Designing a minibinder against the methyltransferase RlmH

The target is an archaeal RlmH, annotated as the enzyme that methylates a pseudouridine in 23S ribosomal RNA. The chain shown may be just one domain of the protein.

Target sequence: MMIRIFAIGKVRQSFVRSGMDEYLKRLTKYAKVEYKEVNSFGKLKGFVIALDENGKNFTSEKFASFIKKNTMDNKDVTFVIGEAEGLPKDVVKNADAVISLSSMTFPTQLVRLVFLEQLYRAFTIVKGEKYHK

Starting binder, a helical miniprotein of 73 residues: SEFEELMEALKAFARMEDAPDELLRLGIEVLLKEYREGKISEEEVEEFMRFAKENFGEEKIERMLEEVRRKLQ

Predicted complex (target, then binder):
């Protein structure tokens, strides 16, 4: 199981970077994890999920169901996250799924931290593990 | 400053209908670490905690604070 997370732009806030590092570490219990901050996307591999404000909005439980289904059906999953301008239109158009979390209205850098927490929470739900809210 | 970053994040969490408790707990943990390192003043800790209690509930925030204090011992 491989999870790739590619995001446009660098995280500069120390709180956000610290929190992201923690959740990226926790995610390694469930998958091989690749996280990169990029200027643009090359050819994307696997099942591509775009995070976009116009995507399908999920609660934590519905997001966990979505993750369960896609990790059963796909060995490689790639999440792509844009900056304040959003993702390039061709990236969104060519994605296999387009989703929105309630967090998409946050400052751009904080969106990444909230996404990683929600992804970790989704895996704990799928595996039936305890995780404090 | 580091305090300003923490307050900005806390204010963003307050705008969420369903802010995850783990993110609040992480914010408190970072706050206390920075305070112990002398990077955040006692007055700034008080401001942060006041805002947190007002927006997320006093009992919940006090419980989180105690949990984080125990973790950092």
């Amino acid at each position: 199981m491989m999870i790739r997370i590619f995001a446009i732009g660098k995280v500069r806030q120390s709180f956000v970077r610290s929190g992201m590092d923690e959740y990226l570490k926790r995610l390694t219990k469930y998958a091989k994890v690749e996280y990169k901050e990029v200027n643009s996307f090359g050819k994307l591999k696997g099942f591509v999920i775009a995070l976009d404000e116009n995507g399908k909005n999920f609660t934590s439980e519905k997001f966990a169901s979505f993750i369960k289904k896609n990790t059963m059906d796909n060995k490689d999953v790639t999440f792509v996250i844009g900056e304040a301008e959003g993702l390039p239109k061709d990236v969104v158009k060519n994605a296999d799924a387009v989703i929105s979390l309630s967090s998409m209205t946050f400052p751009t850098q904080l969106v990444r931290l909230v996404f990683l927490e929600q992804l970790y929470r989704a895996f704990t739900i799928v595996k039936g593990e305890k995780y404090h809210k | 400053s580091e305090f300003e970053e923490l307050m900005e994040a806390l204010k963003a969490f307050a705008r969420m209908e369903d802010a995850p408790d783990e993110l609040l707990r992480l914010g408190i943990e970072v706050l206390l670490k920075e305070y112990r390192e002398g990077k955040i003043s006692e007055e700034e800790v008080e401001e942060f905690m006041r805002f947190a209690k007002e927006n997320f509930g006093e009992e919940k925030i006090e419980r989180m604070l105690e949990e984080v204090r125990r973790k950092l011992q």

The site on the target combines hydrophobic side chains (F15, F106, L110 and L113) with polar and charged ones (Q13, S14, R26, E117 and K133). The binder meets it with its first two helices and the loop between them. Every structure and outcome here is a computer prediction, and none comes from a binding experiment. Each trial makes one or two replacements in the baseline, meaning the best design so far, and all positions named in replacements are the binder's.

Trial 1. The replacement is A to Y at position 19, a loop alanine with no consistent contact with the target. Computed binding stays about level. The tyrosine only grazes target K133, so its large ring probably finds too little surface to matter. The starting design remains the baseline.

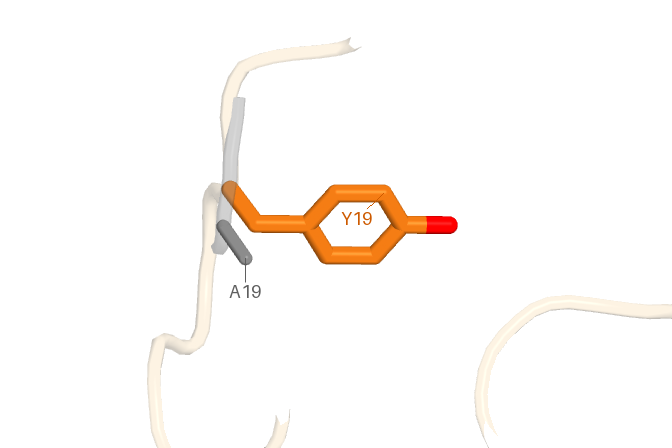
A to Y at position 19, with the old side chain gray and the new one orange; target residues, blue in close-ups, are too distant to appear here. Dashes in these pictures mark polar contacts in a single prediction; the text goes by what most predictions agree on, which may be fewer bonds.

Trial 2. R to I at position 25, in helix 2, replaces an arginine that just brushes target K133. The calculation has no real preference between the two. The isoleucine rests against K133, and binder L23 picks up target Y23, but neither contact brings an evident benefit. The arginine stays.

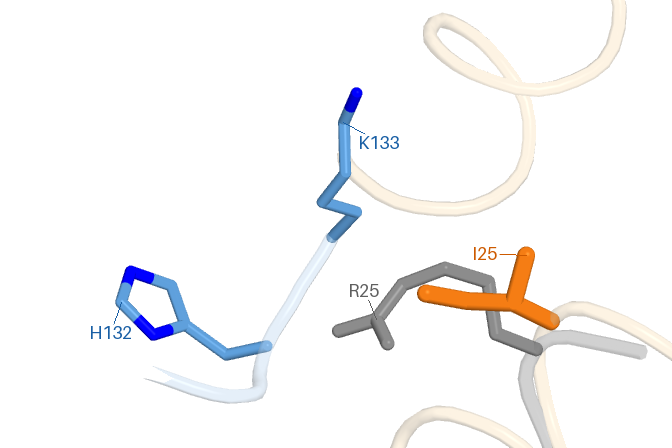
R to I at position 25, beside target H132 and K133.

Trial 3. Two neighbors in helix 2 change: E to M at position 22 and L to K at position 23. The glutamate forms a salt bridge with target R26 and touches target Y131, while the leucine lies against target L113 and E117. The variant underperforms badly in silico and is dropped. It has no reliable placement on the target, so its contacts cannot be read. Putting a charge where a leucine was packed is a plausible cause, although the loss of the glutamate may contribute.

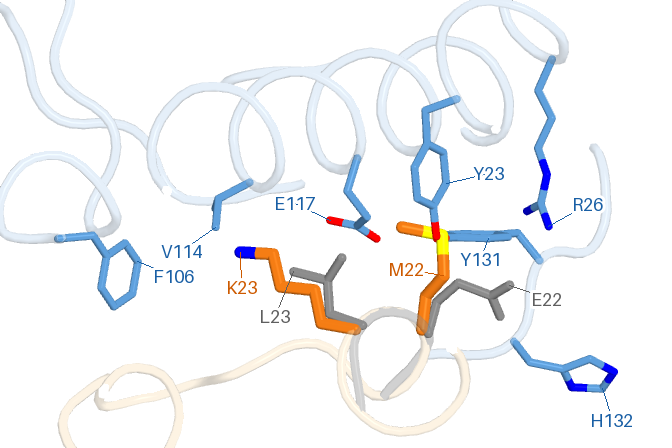
E to M at position 22 and L to K at position 23, overlaid on the baseline pose near target Y23, R26, E117 and Y131.

Trial 4. In helix 1, A to L at position 9 comes with F to D at position 13. Both original residues sit against target F15 and L110. Computed binding goes down sharply, and the pair is discarded. No dependable arrangement of the complex emerges. Aspartate would be costly to strip of water on this hydrophobic patch, and leucine may crowd a space that fits alanine, but the trial cannot separate these effects.

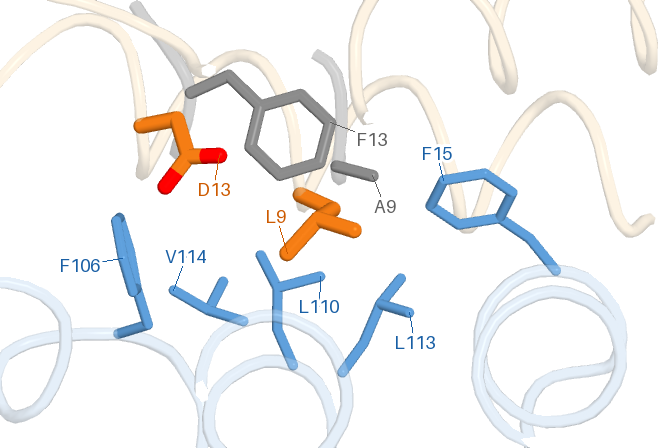
A to L at position 9 and F to D at position 13, overlaid on the baseline pose near target F15, F106 and L110.

Trial 5. A to G at position 12 removes a helix 1 methyl group that leans on target F106. The replacement is expected to make little difference, and it is not kept. Glycine hardly reaches F106, while binder L23 gains target Y23. The methyl group therefore seems to be a minor part of the interface.

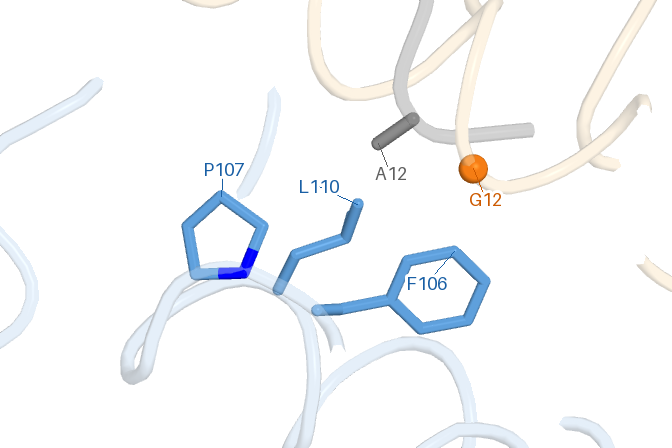
A to G at position 12, with target F106, P107 and L110.

Trial 6. R to K at position 69 alters a helix 4 residue that makes no lasting contact with the target. The variant performs much like the baseline in silico, so the arginine remains. Lysine does not engage the target either, and it preserves the positive charge, which probably explains the result.

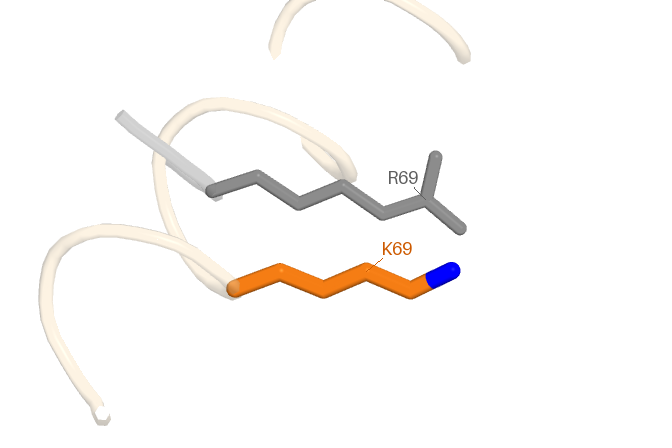
R to K at position 69, with no target residue near enough to show.

Trial 7. Helix 2 receives D to F at position 21 and E to I at position 22. The aspartate touches target K133, and the glutamate pairs with target R26 and lies against target Y131. Computed binding is essentially unchanged, and so is the baseline. Both new side chains touch target K133, and the isoleucine also meets R26. Binder D18 forms a salt bridge with target R121, and binder L23 trades target E117 for Y23. The original salt bridge appears dispensable here, perhaps because the new contacts compensate.

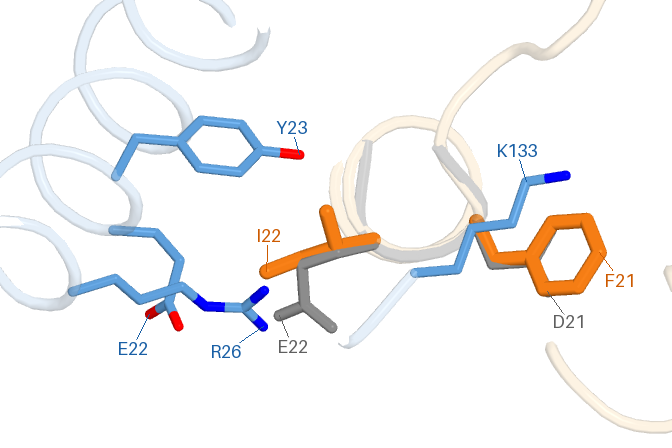
D to F at position 21 and E to I at position 22, with the old binder overlaid on the new pose near target E22, Y23, R26 and K133.

Trial 8. A to L at position 12 is paired with V to S at position 30. The alanine contacts target F106, and the valine, in helix 2, contacts target F15. The pair is neither favored nor disfavored by the calculation and is set aside. The leucine reaches target F106 and L110, the serine still touches F15, and binder R15 meets target M104. Each replacement may be neutral, or their effects may cancel.

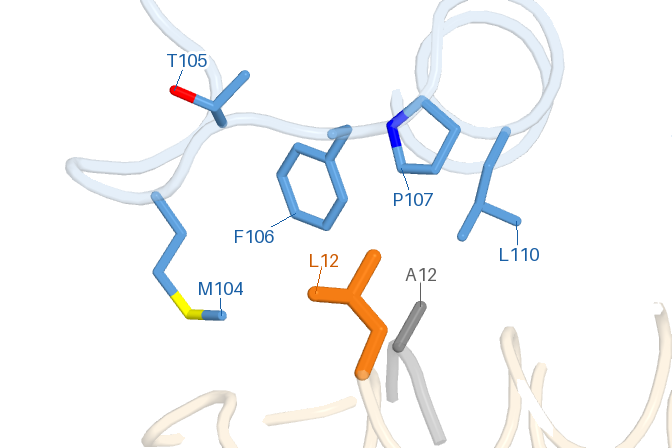
A to L at position 12, among target M104, F106, P107 and L110.

Trial 9. The replacements are E to Q at position 2, in helix 1, and D to S at position 21. The glutamate skims target S14, and the aspartate rests on target K133. Computed binding holds roughly steady, and neither is adopted. The glutamine hydrogen-bonds to S14, while the serine keeps the K133 contact and bonds to its backbone. Such bonds may gain little when they simply replace bonds to water.

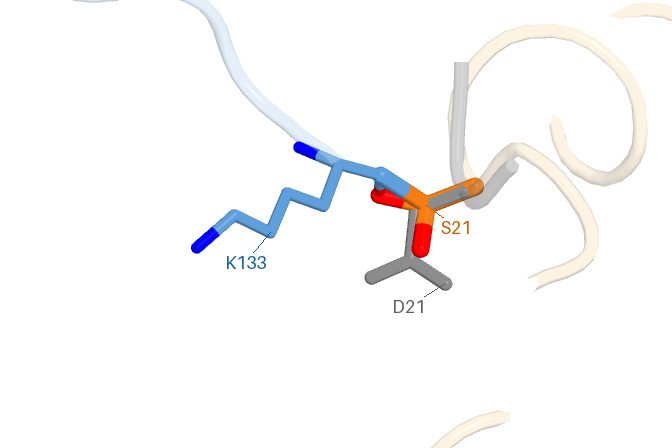
D to S at position 21, next to target K133.

Trial 10. A to P at position 12 again replaces the alanine beside target F106. This is strongly disfavored by the calculation and is rejected. The binder's position on the target becomes uncertain. Since variants with glycine or leucine here are tolerated, the likely problem is the backbone: proline lacks the amide hydrogen that a helix needs, and its ring can distort helix 1.

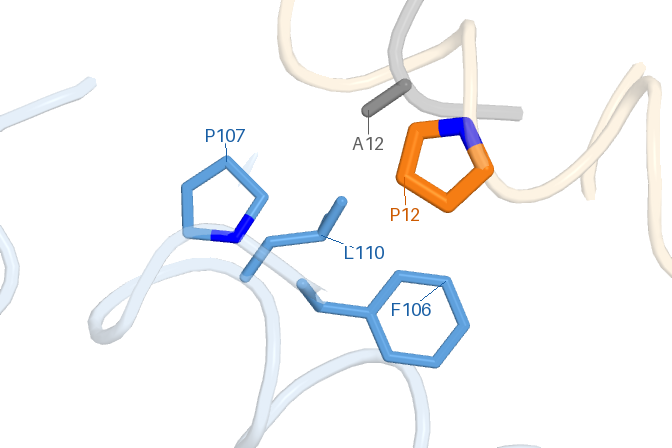
A to P at position 12, with target F106, P107 and L110.

Trial 11. E to R at position 8, in helix 1, accompanies L to V at position 23. The glutamate lightly touches target P107, and the leucine sits against target L113 and E117. The combination is expected to hurt, so the baseline stands. The arginine finds no stable partner, the valine keeps the leucine's partners, and binder L26 shifts from target F15 to G19. The shorter valine may fill the space less well and suit the helix less, though the charge reversal could also matter.

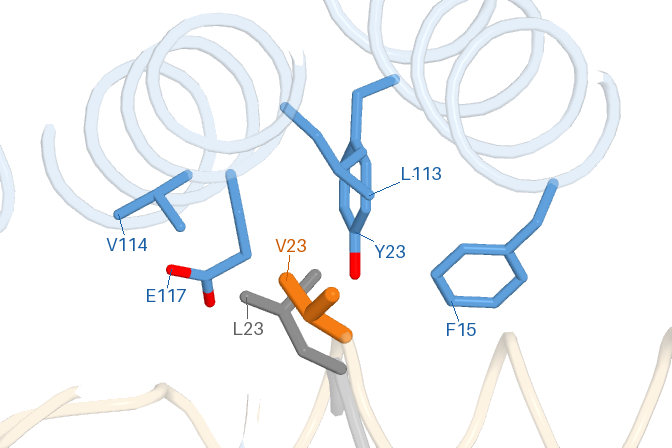
L to V at position 23, among target F15, Y23, L113, V114 and E117.

Trial 12. E to H at position 2 changes the glutamate at the fringe of target S14. The two designs are about even in silico, and the glutamate stays. Histidine makes no persistent contact, which suggests, together with trial 9, that this position carries little of the interface.

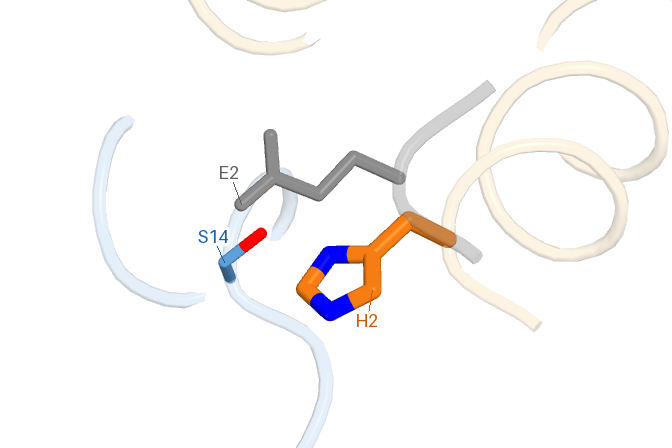
E to H at position 2, near target S14.

Trial 13. L to A at position 6 and L to A at position 26 shorten two leucines that contact target F15, one from helix 1 and one from helix 2. Computed binding goes down, and both leucines are retained. The modelled complex is too uncertain to assign new contacts. Less hydrophobic cover for F15 is a reasonable explanation, but the share of each replacement is unknown.

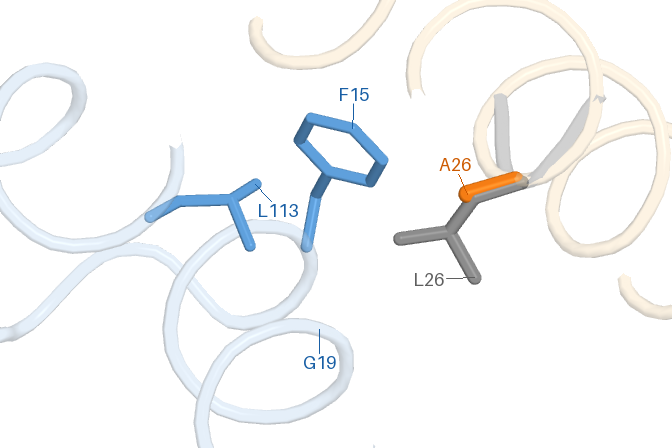
L to A at position 26, overlaid on the baseline pose near target F15, G19 and L113.

Trial 14. V to H at position 30 replaces the valine that lies against target F15. The variant outperforms the baseline in silico by a wide margin and takes its place. Histidine keeps the F15 contact and also presses against target S14, forming a hydrogen bond to it. Binder L26 moves from target F15 to Y23, and binder E22 adds packing against target R26. The imidazole ring probably suits this spot because it offers both a flat surface for the phenylalanine and a polar nitrogen for the serine.

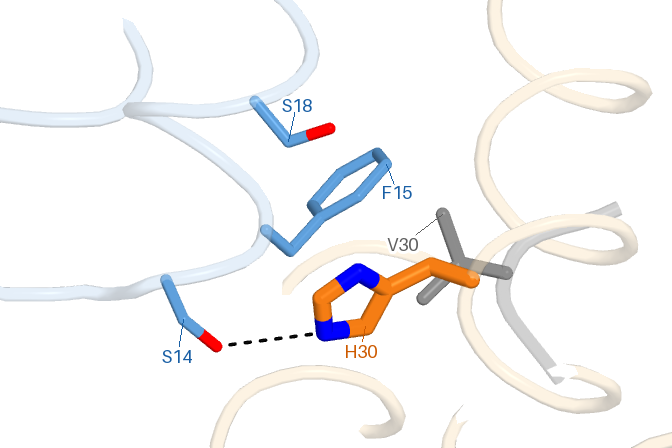
V to H at position 30, with target S14, F15 and S18.

Trial 15. The new baseline receives E to N at position 5 and H to L at position 30. The glutamate, in helix 1, touches target Q13, and the histidine engages target S14 and F15. Computed binding goes down steeply, and the variant is dropped. Asparagine still touches Q13. Leucine contacts target F15 and S18 but cannot hydrogen-bond to S14, and binder L26 loses target Y23. Removing the histidine is the likelier cause, although the asparagine is not tested alone.

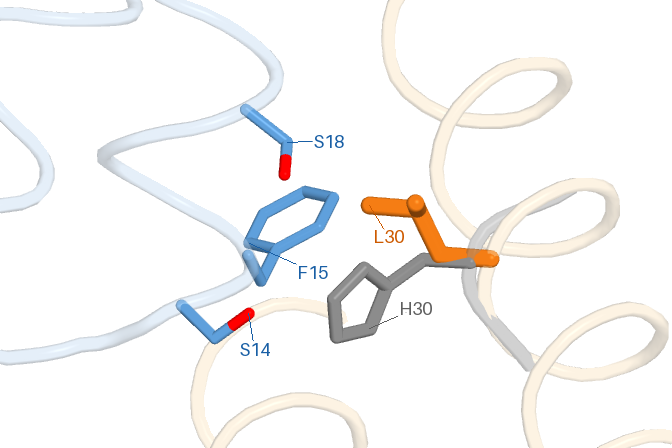
H to L at position 30, with target S14, F15 and S18.

Trial 16. A to L at position 9 and A to L at position 12 enlarge two alanines, the first against target F15 and L110 and the second against target F106. The pair is expected to hurt considerably and is not carried forward. Binder L9 keeps the alanine's partners, while binder L12 meets target P107 and L110 in place of F106. Binder L23 gains target V114, but binder E5 and E22 lose their packing against target Q13 and R26, respectively. Leucine at position 12 is tolerated in trial 8, whereas both variants with leucine at position 9 fare poorly. This suggests crowding at position 9 without proving it.

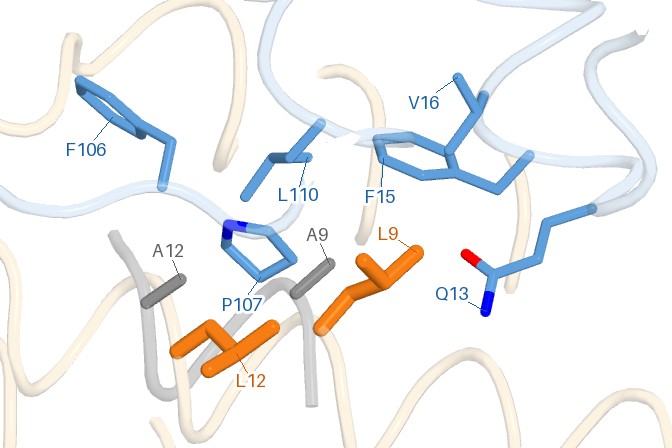
A to L at positions 9 and 12, near target Q13, F15, F106, P107 and L110.

Trial 17. A to V at position 19 comes with H to V at position 30. In this baseline the alanine just reaches target K133, and the histidine sits against target S14 and F15. The variant is heavily disfavored by the calculation, and the baseline holds. Binder V19 has no regular contact, and binder V30 keeps only F15. Other contacts rearrange, with binder A9 losing target L110 and binder E22 losing target Y131. Because this trial undoes trial 14, the missing histidine probably explains most of the decline.

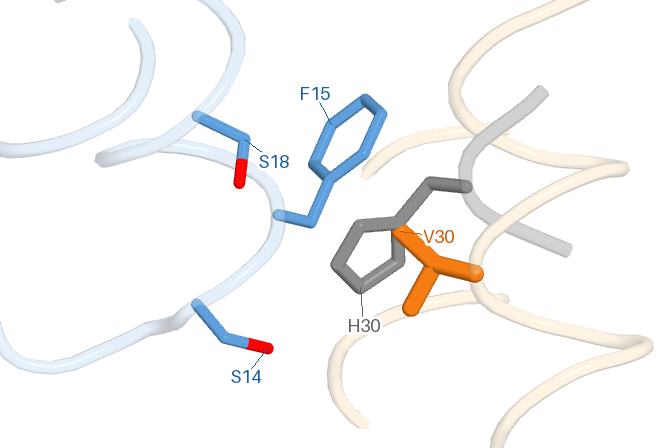
H to V at position 30, with target S14, F15 and S18.

Trial 18. F to Y at position 51 adds a hydroxyl to a helix 3 residue that has no sustained contact with the target. Computed binding scarcely moves, and the phenylalanine is kept. Tyrosine also stays out of the interface, and the binder appears to accommodate it.

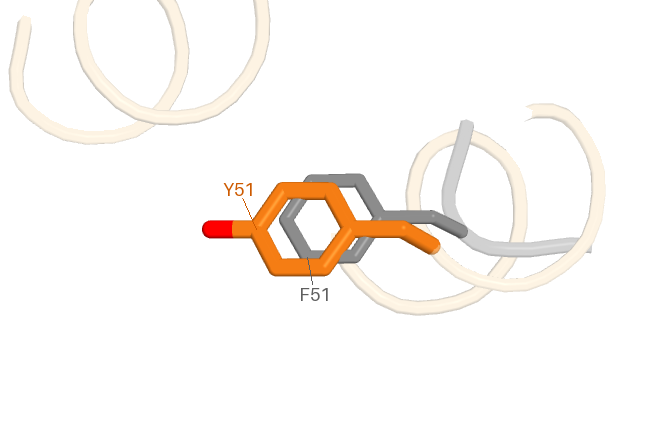
F to Y at position 51, with no target residue near enough to show.

Trial 19. E to D at position 5 is combined with L to M at position 26. The glutamate touches target Q13, and the leucine touches target Y23. Computed binding goes up, and the variant becomes the baseline. Aspartate maintains the Q13 contact, while methionine spans target F15, E22 and Y23. The binder's own E22 loses its packing against target R26 but keeps the salt bridge. The flexible methionine may fit this surface better than a branched leucine, though the gain can only be credited to the pair.

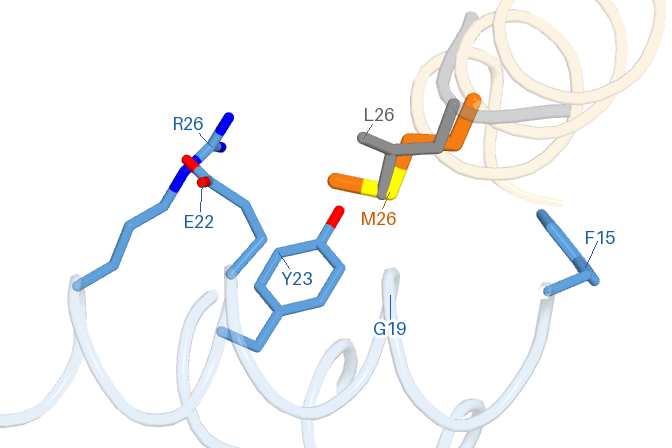
L to M at position 26, among target F15, G19, E22, Y23 and R26.

The best design overall is that of trial 19, which far outperforms the starting design in silico. It carries E to D at position 5, L to M at position 26 and V to H at position 30. Its interface is predicted with confidence, and in it binder H30 hydrogen-bonds to both target S14 and the backbone of target F15.

Final binder: SEFEDLMEALKAFARMEDAPDELLRMGIEHLLKEYREGKISEEEVEEFMRFAKENFGEEKIERMLEEVRRKLQ

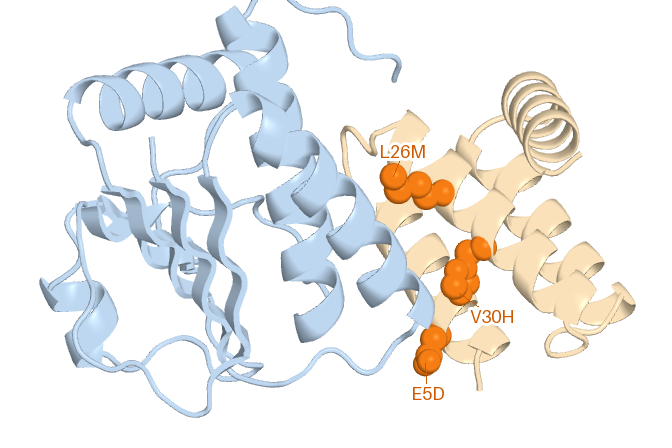
The final complex, with the target pale blue, the binder pale orange and the side chains that differ from the start shown as orange spheres.

The predictions favor a binder that covers the target's hydrophobic patch and adds a well-placed polar contact beside it. The clearest preference is for histidine at position 30, which both packs against target F15 and hydrogen-bonds to target S14. Hydrophobic side chains appear to carry much of the remaining interface: binder L6 against target F15, a small A9 and an aromatic F13 against target F15 and L110, and binder L23 against target L113 and E117. Methionine at position 26 is expected to help when combined with aspartate at position 5. Apart from the histidine, these preferences rest on paired replacements.

The calculations disfavor proline at position 12, as well as variants that put a charge at position 13 or 23, enlarge position 9 to leucine, shorten position 23 to valine, or trim positions 6 and 26 together. They are largely indifferent to the replacements tried at positions 2, 21, 25, 51 and 69, even where these add a contact or a hydrogen bond.